An arginine on a short loop between helices, flanked by lysines and an aspartate, is the landmark of this site on bacterial holo-[acyl-carrier-protein] synthase. The binder is an antibody Fv with a heavy chain (HC) and a light chain (LC), each numbered sequentially. Residues without a chain label belong to the target. All structures here are modelled, and every effect comes from comparing predicted interfaces, with nothing measured.

Target: MAIYGVGIDLIRVERIRELFNKSPEKAMKRLFTGQECDYCLKKRDPAPCFAMRFSAKEAFAKALGTGIGKDVGWKDVEVVPDNLGKPEIRLSKKLREYCLQHGIISWHLSLTDDGEYGAALVVLEKREEKD

Starting antibody: VH: EVQLVESGGGLVKPGGSLKLSCAASGFTFSESDMSWVRQTPEKRLEWVAMIYSGDGSTYYPDSVKGRFTISRDNAKNTLYLQMSSLRSEDTAMYYCARQGYFQPFDYWGQGTLVTVSA VL: DIQMTQSPASQSASLGESVTITCLASQTIRSILAWYQQKPGKSPQLLIYAADNLDDGVPSRFSGSGSGTKFSFKISSLQAEDFVSYYCQQTFNAPFTFGGGTKLEIK

The arginine is R44. At the start it lies against LC Y49 and HC P104 and forms salt bridges with LC D55 and HC D106. On the neighbouring helices, HC F102 reaches a nonpolar patch of F20, P24, M28, L41 and P46. Each design mutates the incumbent, the best antibody so far, and is compared with it.

## Design 1: LC framework

Y to D at LC position 49 is predicted to diminish binding sharply. The tyrosine rests against R44, and with aspartate the model finds no reliable arrangement of the complex. An acid might seem a natural partner for arginine, but R44 already has acidic partners, and the ring probably supplies a flat surface that a short carboxylate cannot.

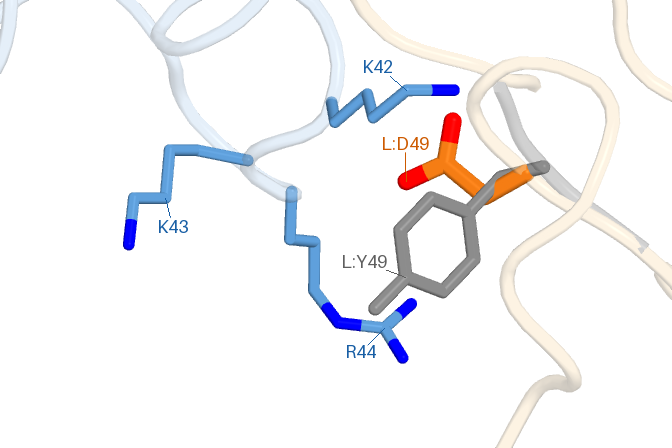
Y to D at LC position 49 near K42, K43 and R44, with the old side chain gray, the new one orange and target residues blue. These views use one predicted model apiece and draw its polar contacts as dashes; the description keeps to bonds found in a majority of the models.

## Design 2: both chains

The mutations are Y to L at HC position 101 and, on the LC, Y to L at 49, N to A at 53 and F to E at 92. Their predicted effect is strongly negative. In the incumbent, HC Y101 touches N21 and P24, LC Y49 supports R44, LC N53 hydrogen bonds to the K42 backbone, and LC F92 meets E25 and M28. Bringing an acid toward E25 could be costly, but the docking is too uncertain to single out a cause.

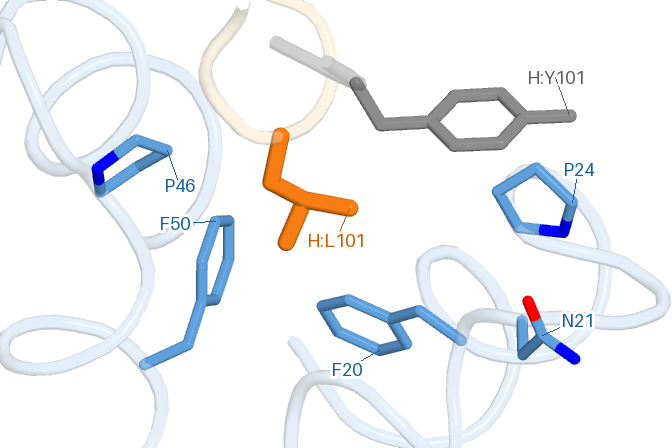
Y to L at HC position 101, with F20, N21, P24, P46 and F50.

## Design 3: HC loops and CDR-L3

This design combines D to Y at HC position 55, Y to W at HC 101, Q to W at HC 103 and F to N at LC 92. Predicted binding is greatly diminished, and no dependable complex emerges. HC D55 has no consistent partner to lose, whereas HC Y101 and HC Q103 already sit against the target, the latter at D45. Tryptophans may crowd that space, and asparagine offers M28 little nonpolar surface.

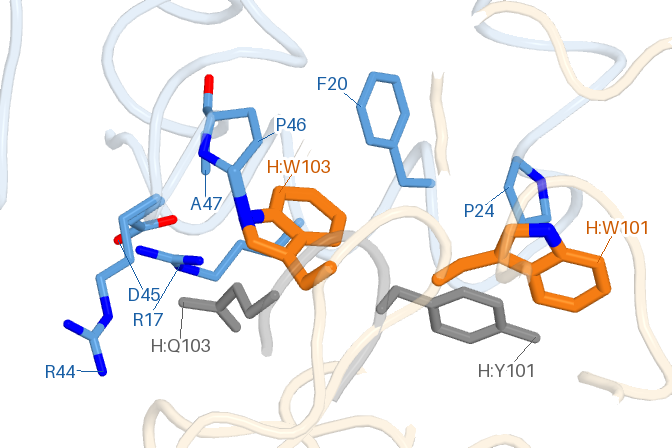
Q to W at HC position 103 and Y to W at HC 101, with R17, F20, P24, R44, D45 and P46.

## Design 4: CDR-H2 and CDR-H3

On the HC, D to Q at position 55, Y to L at 101, F to V at 102 and P to A at 104 together have a large negative predicted effect. Valine has much less reach than the ring that spans F20, M28 and L41, and losing the proline beside R44 may loosen the loop. Both explanations are tentative, since the model cannot place this antibody with confidence.

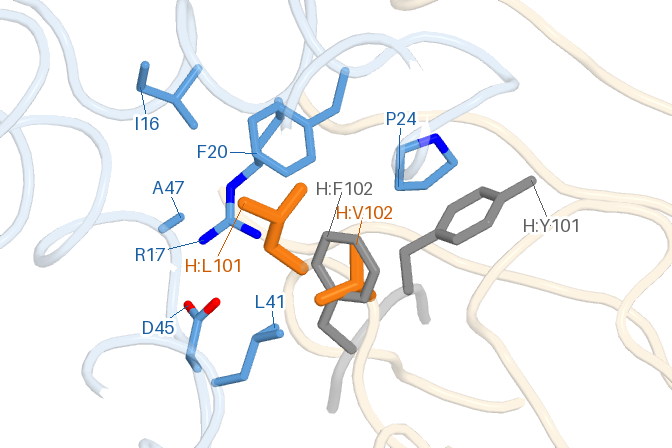
F to V at HC position 102 and Y to L at HC 101, with R17, F20, P24, L41 and A47.

## Design 5: CDR-H2

G to L at HC position 54 is predicted to diminish binding. Glycine only grazes E14, while leucine presses against E14 and E18. Added contact need not help: a hydrocarbon may shield these carboxylates from water without offering a polar partner.

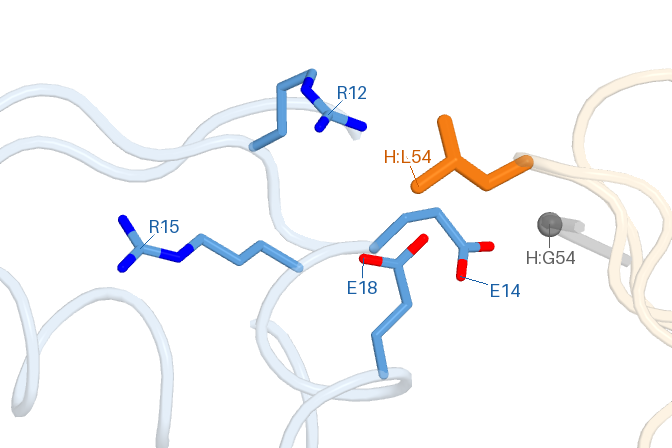
G to L at HC position 54, with R12, E14, R15 and E18.

## Design 6: CDR-L1

I to V at LC position 32 is predicted to boost binding, and this design becomes the incumbent. Both side chains lie against L41, and the only new interaction is a potentially repulsive approach of HC R98 to R44. The contacts do not explain the gain, though the smaller side chain may fit more comfortably.

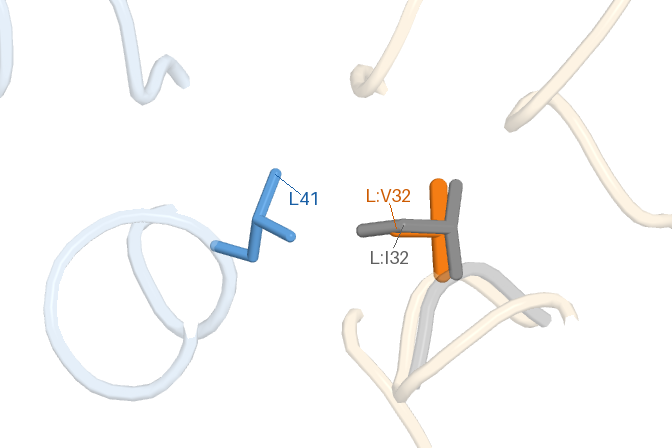
I to V at LC position 32, with L41.

## Design 7: CDR-H3

With F to Y at HC position 102, predicted binding is essentially unchanged. The ring keeps F20, M28, L41 and P46 but leaves P24, and LC F92 loses touch with M28. The patch seems to accommodate a hydroxyl without rewarding it, and phenylalanine stays.

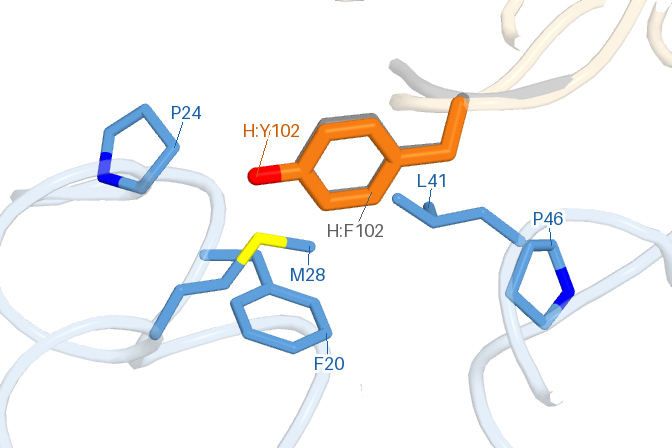
F to Y at HC position 102, with F20, P24, M28, L41 and P46.

## Design 8: CDR-L2

The predicted effect of D to E at LC position 55 is neutral. The longer acid preserves the salt bridge to R44, and HC R98 is no longer near that arginine. The flexibility of these side chains probably absorbs the extra length. The incumbent keeps aspartate.

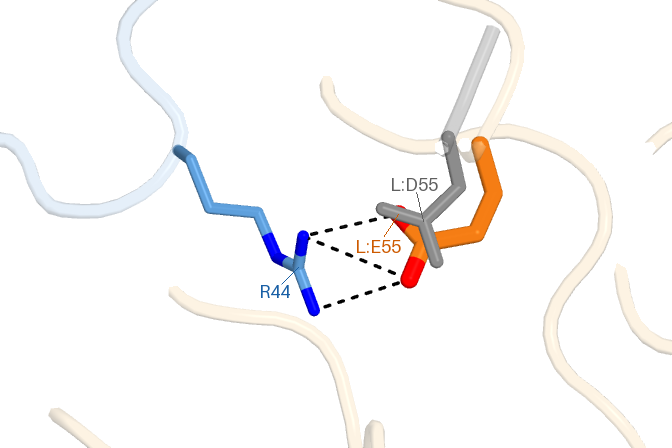
D to E at LC position 55, with R44.

## Design 9: CDR-H3 and LC loops

P to M at HC position 104 accompanies three LC mutations: S to D at 31, D to A at 55 and N to H at 93. The set is predicted to diminish binding severely. It replaces both the proline against R44 and an acid paired with it. LC S31 only brushes L41 and K42, as LC N93 does P24 and E25. Disturbing the surroundings of R44 is a plausible cause, but no trustworthy structure is available to check.

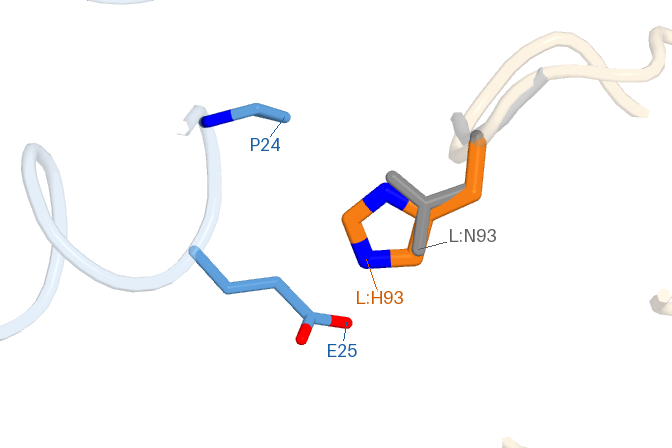
N to H at LC position 93, laid onto the earlier design's pose, with P24 and E25.

## Design 10: HC position 106

D to N at HC position 106 leaves predicted binding about level, so it is not adopted. The neutral amide loses the salt bridge and hardly reaches R44. Meanwhile HC R98 is no longer close to R44 and LC R30 gains contact with C37, which may offset the loss.

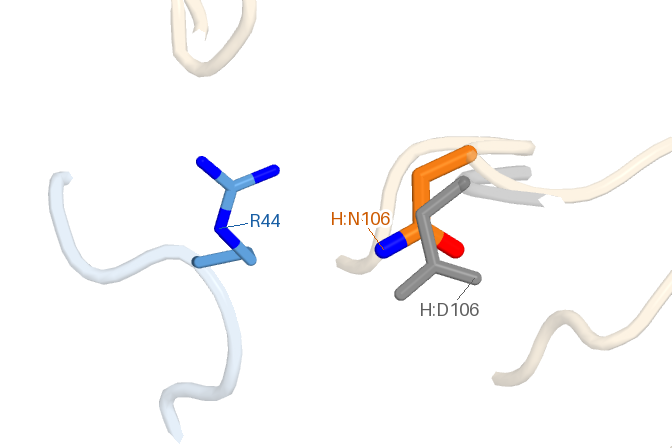
D to N at HC position 106, with R44.

## Design 11: HC position 106

For D to T at HC position 106, the predicted effect is negligible and the incumbent stands. Again the salt bridge disappears along with the approach of HC R98 to R44. Both substitutions suggest that this charge pair adds little overall, perhaps because LC D55 still serves the arginine.

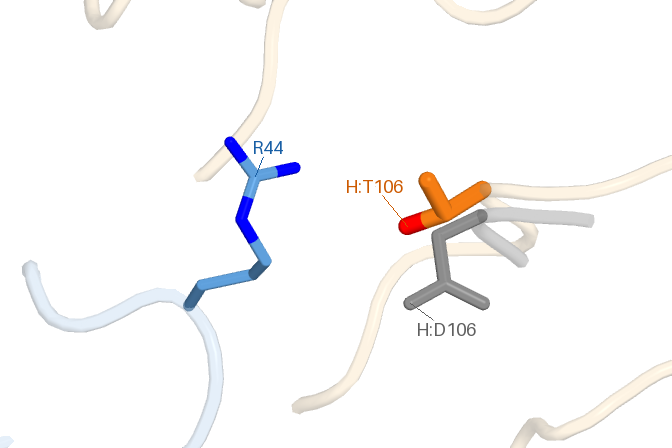
D to T at HC position 106, with R44.

## Design 12: CDR-H3 and LC loops

Here F to W at HC position 102 joins R to T at LC 30, D to G at LC 55 and F to Y at LC 92. The predicted effect is heavily negative, with no convincing bound arrangement. The mutations remove the charges that pair LC R30 with D38 and LC D55 with R44, and enlarge both rings beside M28. Lost pairing, crowding or both could be responsible.

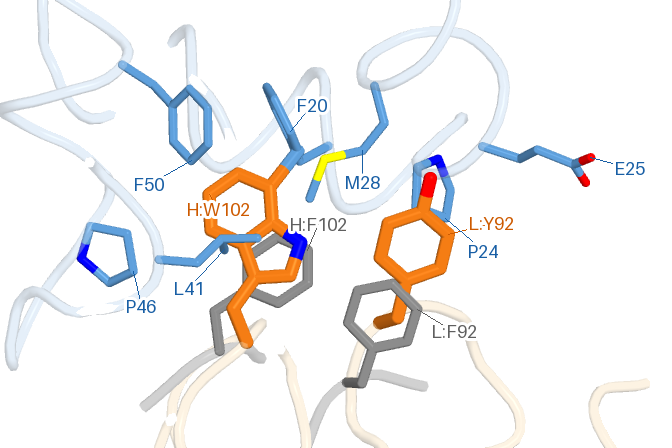
F to W at HC position 102 and F to Y at LC 92, with F20, P24, E25, M28 and L41.

## Design 13: CDR-L1

V to F at LC position 32 is predicted to diminish binding by a wide margin. Valine sits against L41, whereas the phenylalanine variant cannot be docked reliably. Valine, isoleucine and phenylalanine fare progressively worse as they grow, which suggests that space here is tight.

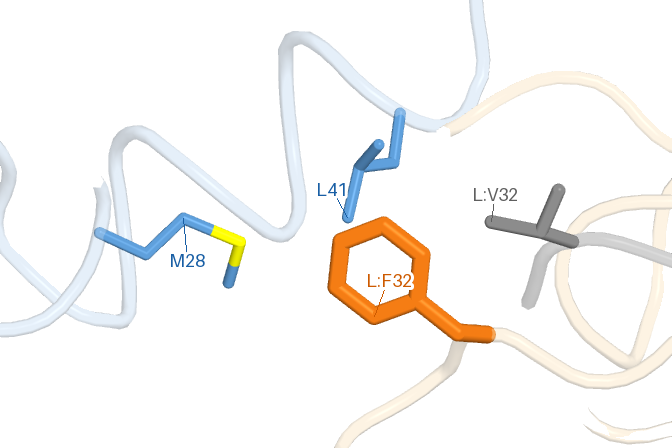
V to F at LC position 32, with M28 and L41.

## Design 14: CDR-H1, CDR-H3 and CDR-L3

The mutations are D to Y at HC position 33, Y to F at HC 101, F to L at LC 92 and A to Y at LC 94. Together they are predicted to boost binding, making this the incumbent.

HC D33 scarcely reaches N21, but tyrosine hydrogen bonds to it and lies against R17. HC 101 moves from N21 and P24 to R17, F20, P46, A47 and F50, a largely nonpolar pocket that plausibly suits a ring without a hydroxyl. LC L92 keeps the contact with M28. LC Y94, replacing an alanine with no stable partner, covers P24 and hydrogen bonds to the N21 backbone.

Elsewhere, HC Q103 gains a hydrogen bond to the K43 backbone, HC Y52 reaches E14, and HC F102 gives up P46. Like charges separate at HC E31 and E116 and at HC R98 and R44, although HC D55 now approaches E18. The credit belongs to the combination.

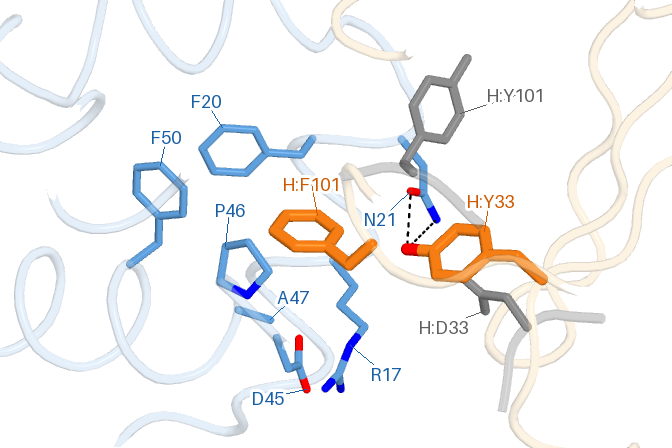
Y to F at HC position 101 and D to Y at HC 33, with R17, F20, N21, P46, A47 and F50.

## Design 15: CDR-L3

Y to F at LC position 94 has a negative predicted effect. The ring still covers P24, but the hydrogen bond to the N21 backbone is gone. Because only the hydroxyl is removed, that bond probably contributes in this setting, and tyrosine is retained.

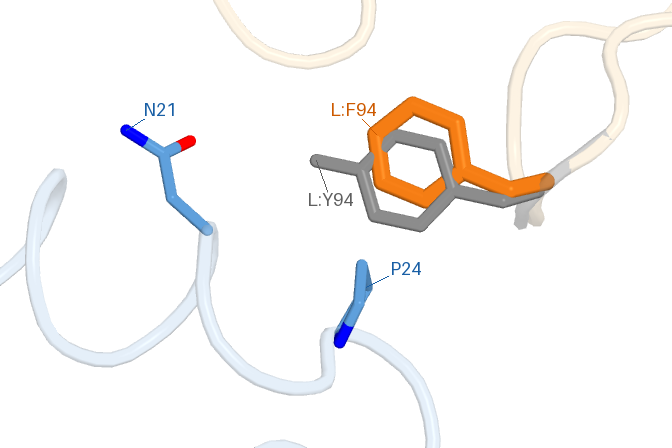
Y to F at LC position 94, with N21 and P24.

## Design 16: CDR-L1

Predicted binding diminishes with S to F at LC position 31. Serine just skims L41 and K42, while phenylalanine lies against both and against D38. The ring may intrude on charged residues that have partners already, D38 with LC R30 and K42 with LC D52.

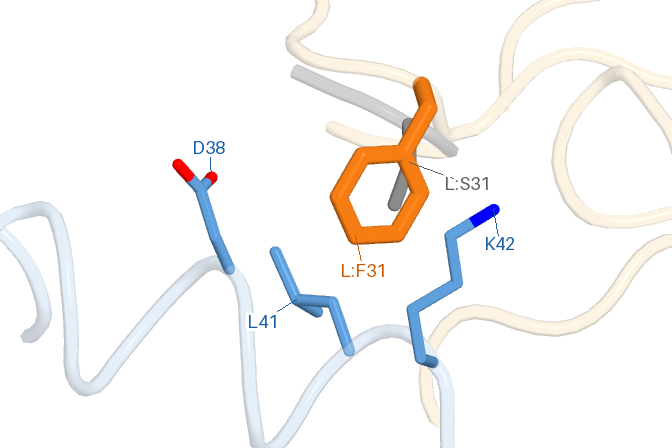
S to F at LC position 31, with D38, L41 and K42.

## Design 17: both chains

This design carries Y to Q at HC position 59, F to L at HC 101, D to Y at LC 55 and N to M at LC 93. Predicted binding holds roughly steady, and the incumbent remains.

HC Q59 keeps the hydrogen bond to the N21 backbone but loses the ring's packing. HC L101 retains R17, F20 and A47 while dropping F50 and P46, and HC F102 regains P46. LC Y55 forfeits the salt bridge to R44, LC M93 touches E25 without asparagine's hydrogen bond, and LC Y94 loses its bond to N21. The contacts do not explain why these losses cost so little, especially after design 15.

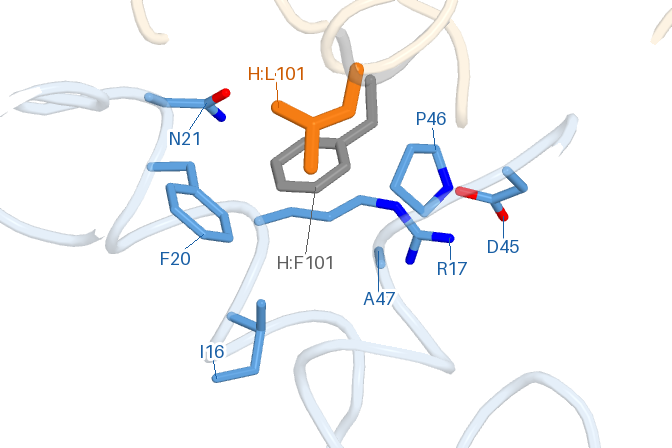
F to L at HC position 101, with R17, F20, N21, P46 and A47.

## What the target wants

The best overall is design 14, which carries LC V32 from design 6 along with HC Y33, HC F101, LC L92 and LC Y94. Its interface is modelled with confidence, and the predicted effect relative to the start is strongly positive.

Final antibody: VH: EVQLVESGGGLVKPGGSLKLSCAASGFTFSESYMSWVRQTPEKRLEWVAMIYSGDGSTYYPDSVKGRFTISRDNAKNTLYLQMSSLRSEDTAMYYCARQGFFQPFDYWGQGTLVTVSA VL: DIQMTQSPASQSASLGESVTITCLASQTIRSVLAWYQQKPGKSPQLLIYAADNLDDGVPSRFSGSGSGTKFSFKISSLQAEDFVSYYCQQTLNYPFTFGGGTKLEIK

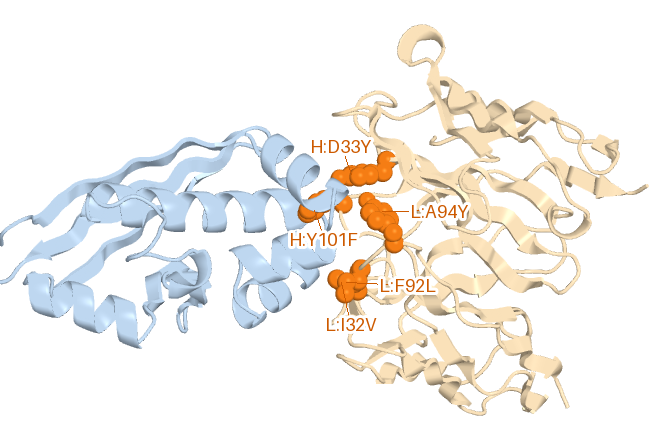
The final complex, with the target pale blue, the binder pale orange and side chains that differ from the start as orange spheres.

The predictions favor a nonpolar centre around F20, M28 and L41. HC 102 takes phenylalanine or tyrosine, LC 32 prefers a small valine, and LC L92 covers M28. HC F101 reaches toward F50, though leucine is tolerated there in one combination. Around N21, the favored design uses tyrosines that both pack and hydrogen bond, at HC 33, HC 59 and LC 94, with direct support for the hydroxyl only at LC 94.

At R44, the predictions favor the ring of LC Y49 over an acid, while the salt bridges appear more negotiable. HC 106 can be neutral, and LC 55 accepts glutamate or, alongside other mutations, tyrosine. The best design also pairs LC R30 with D38 and LC D52 with K42, though neither is tested alone. The predictions argue against aspartate at LC 49, a large ring at LC 32, and bulky nonpolar side chains at HC 54 or LC 31, where they meet the charged rim of the site.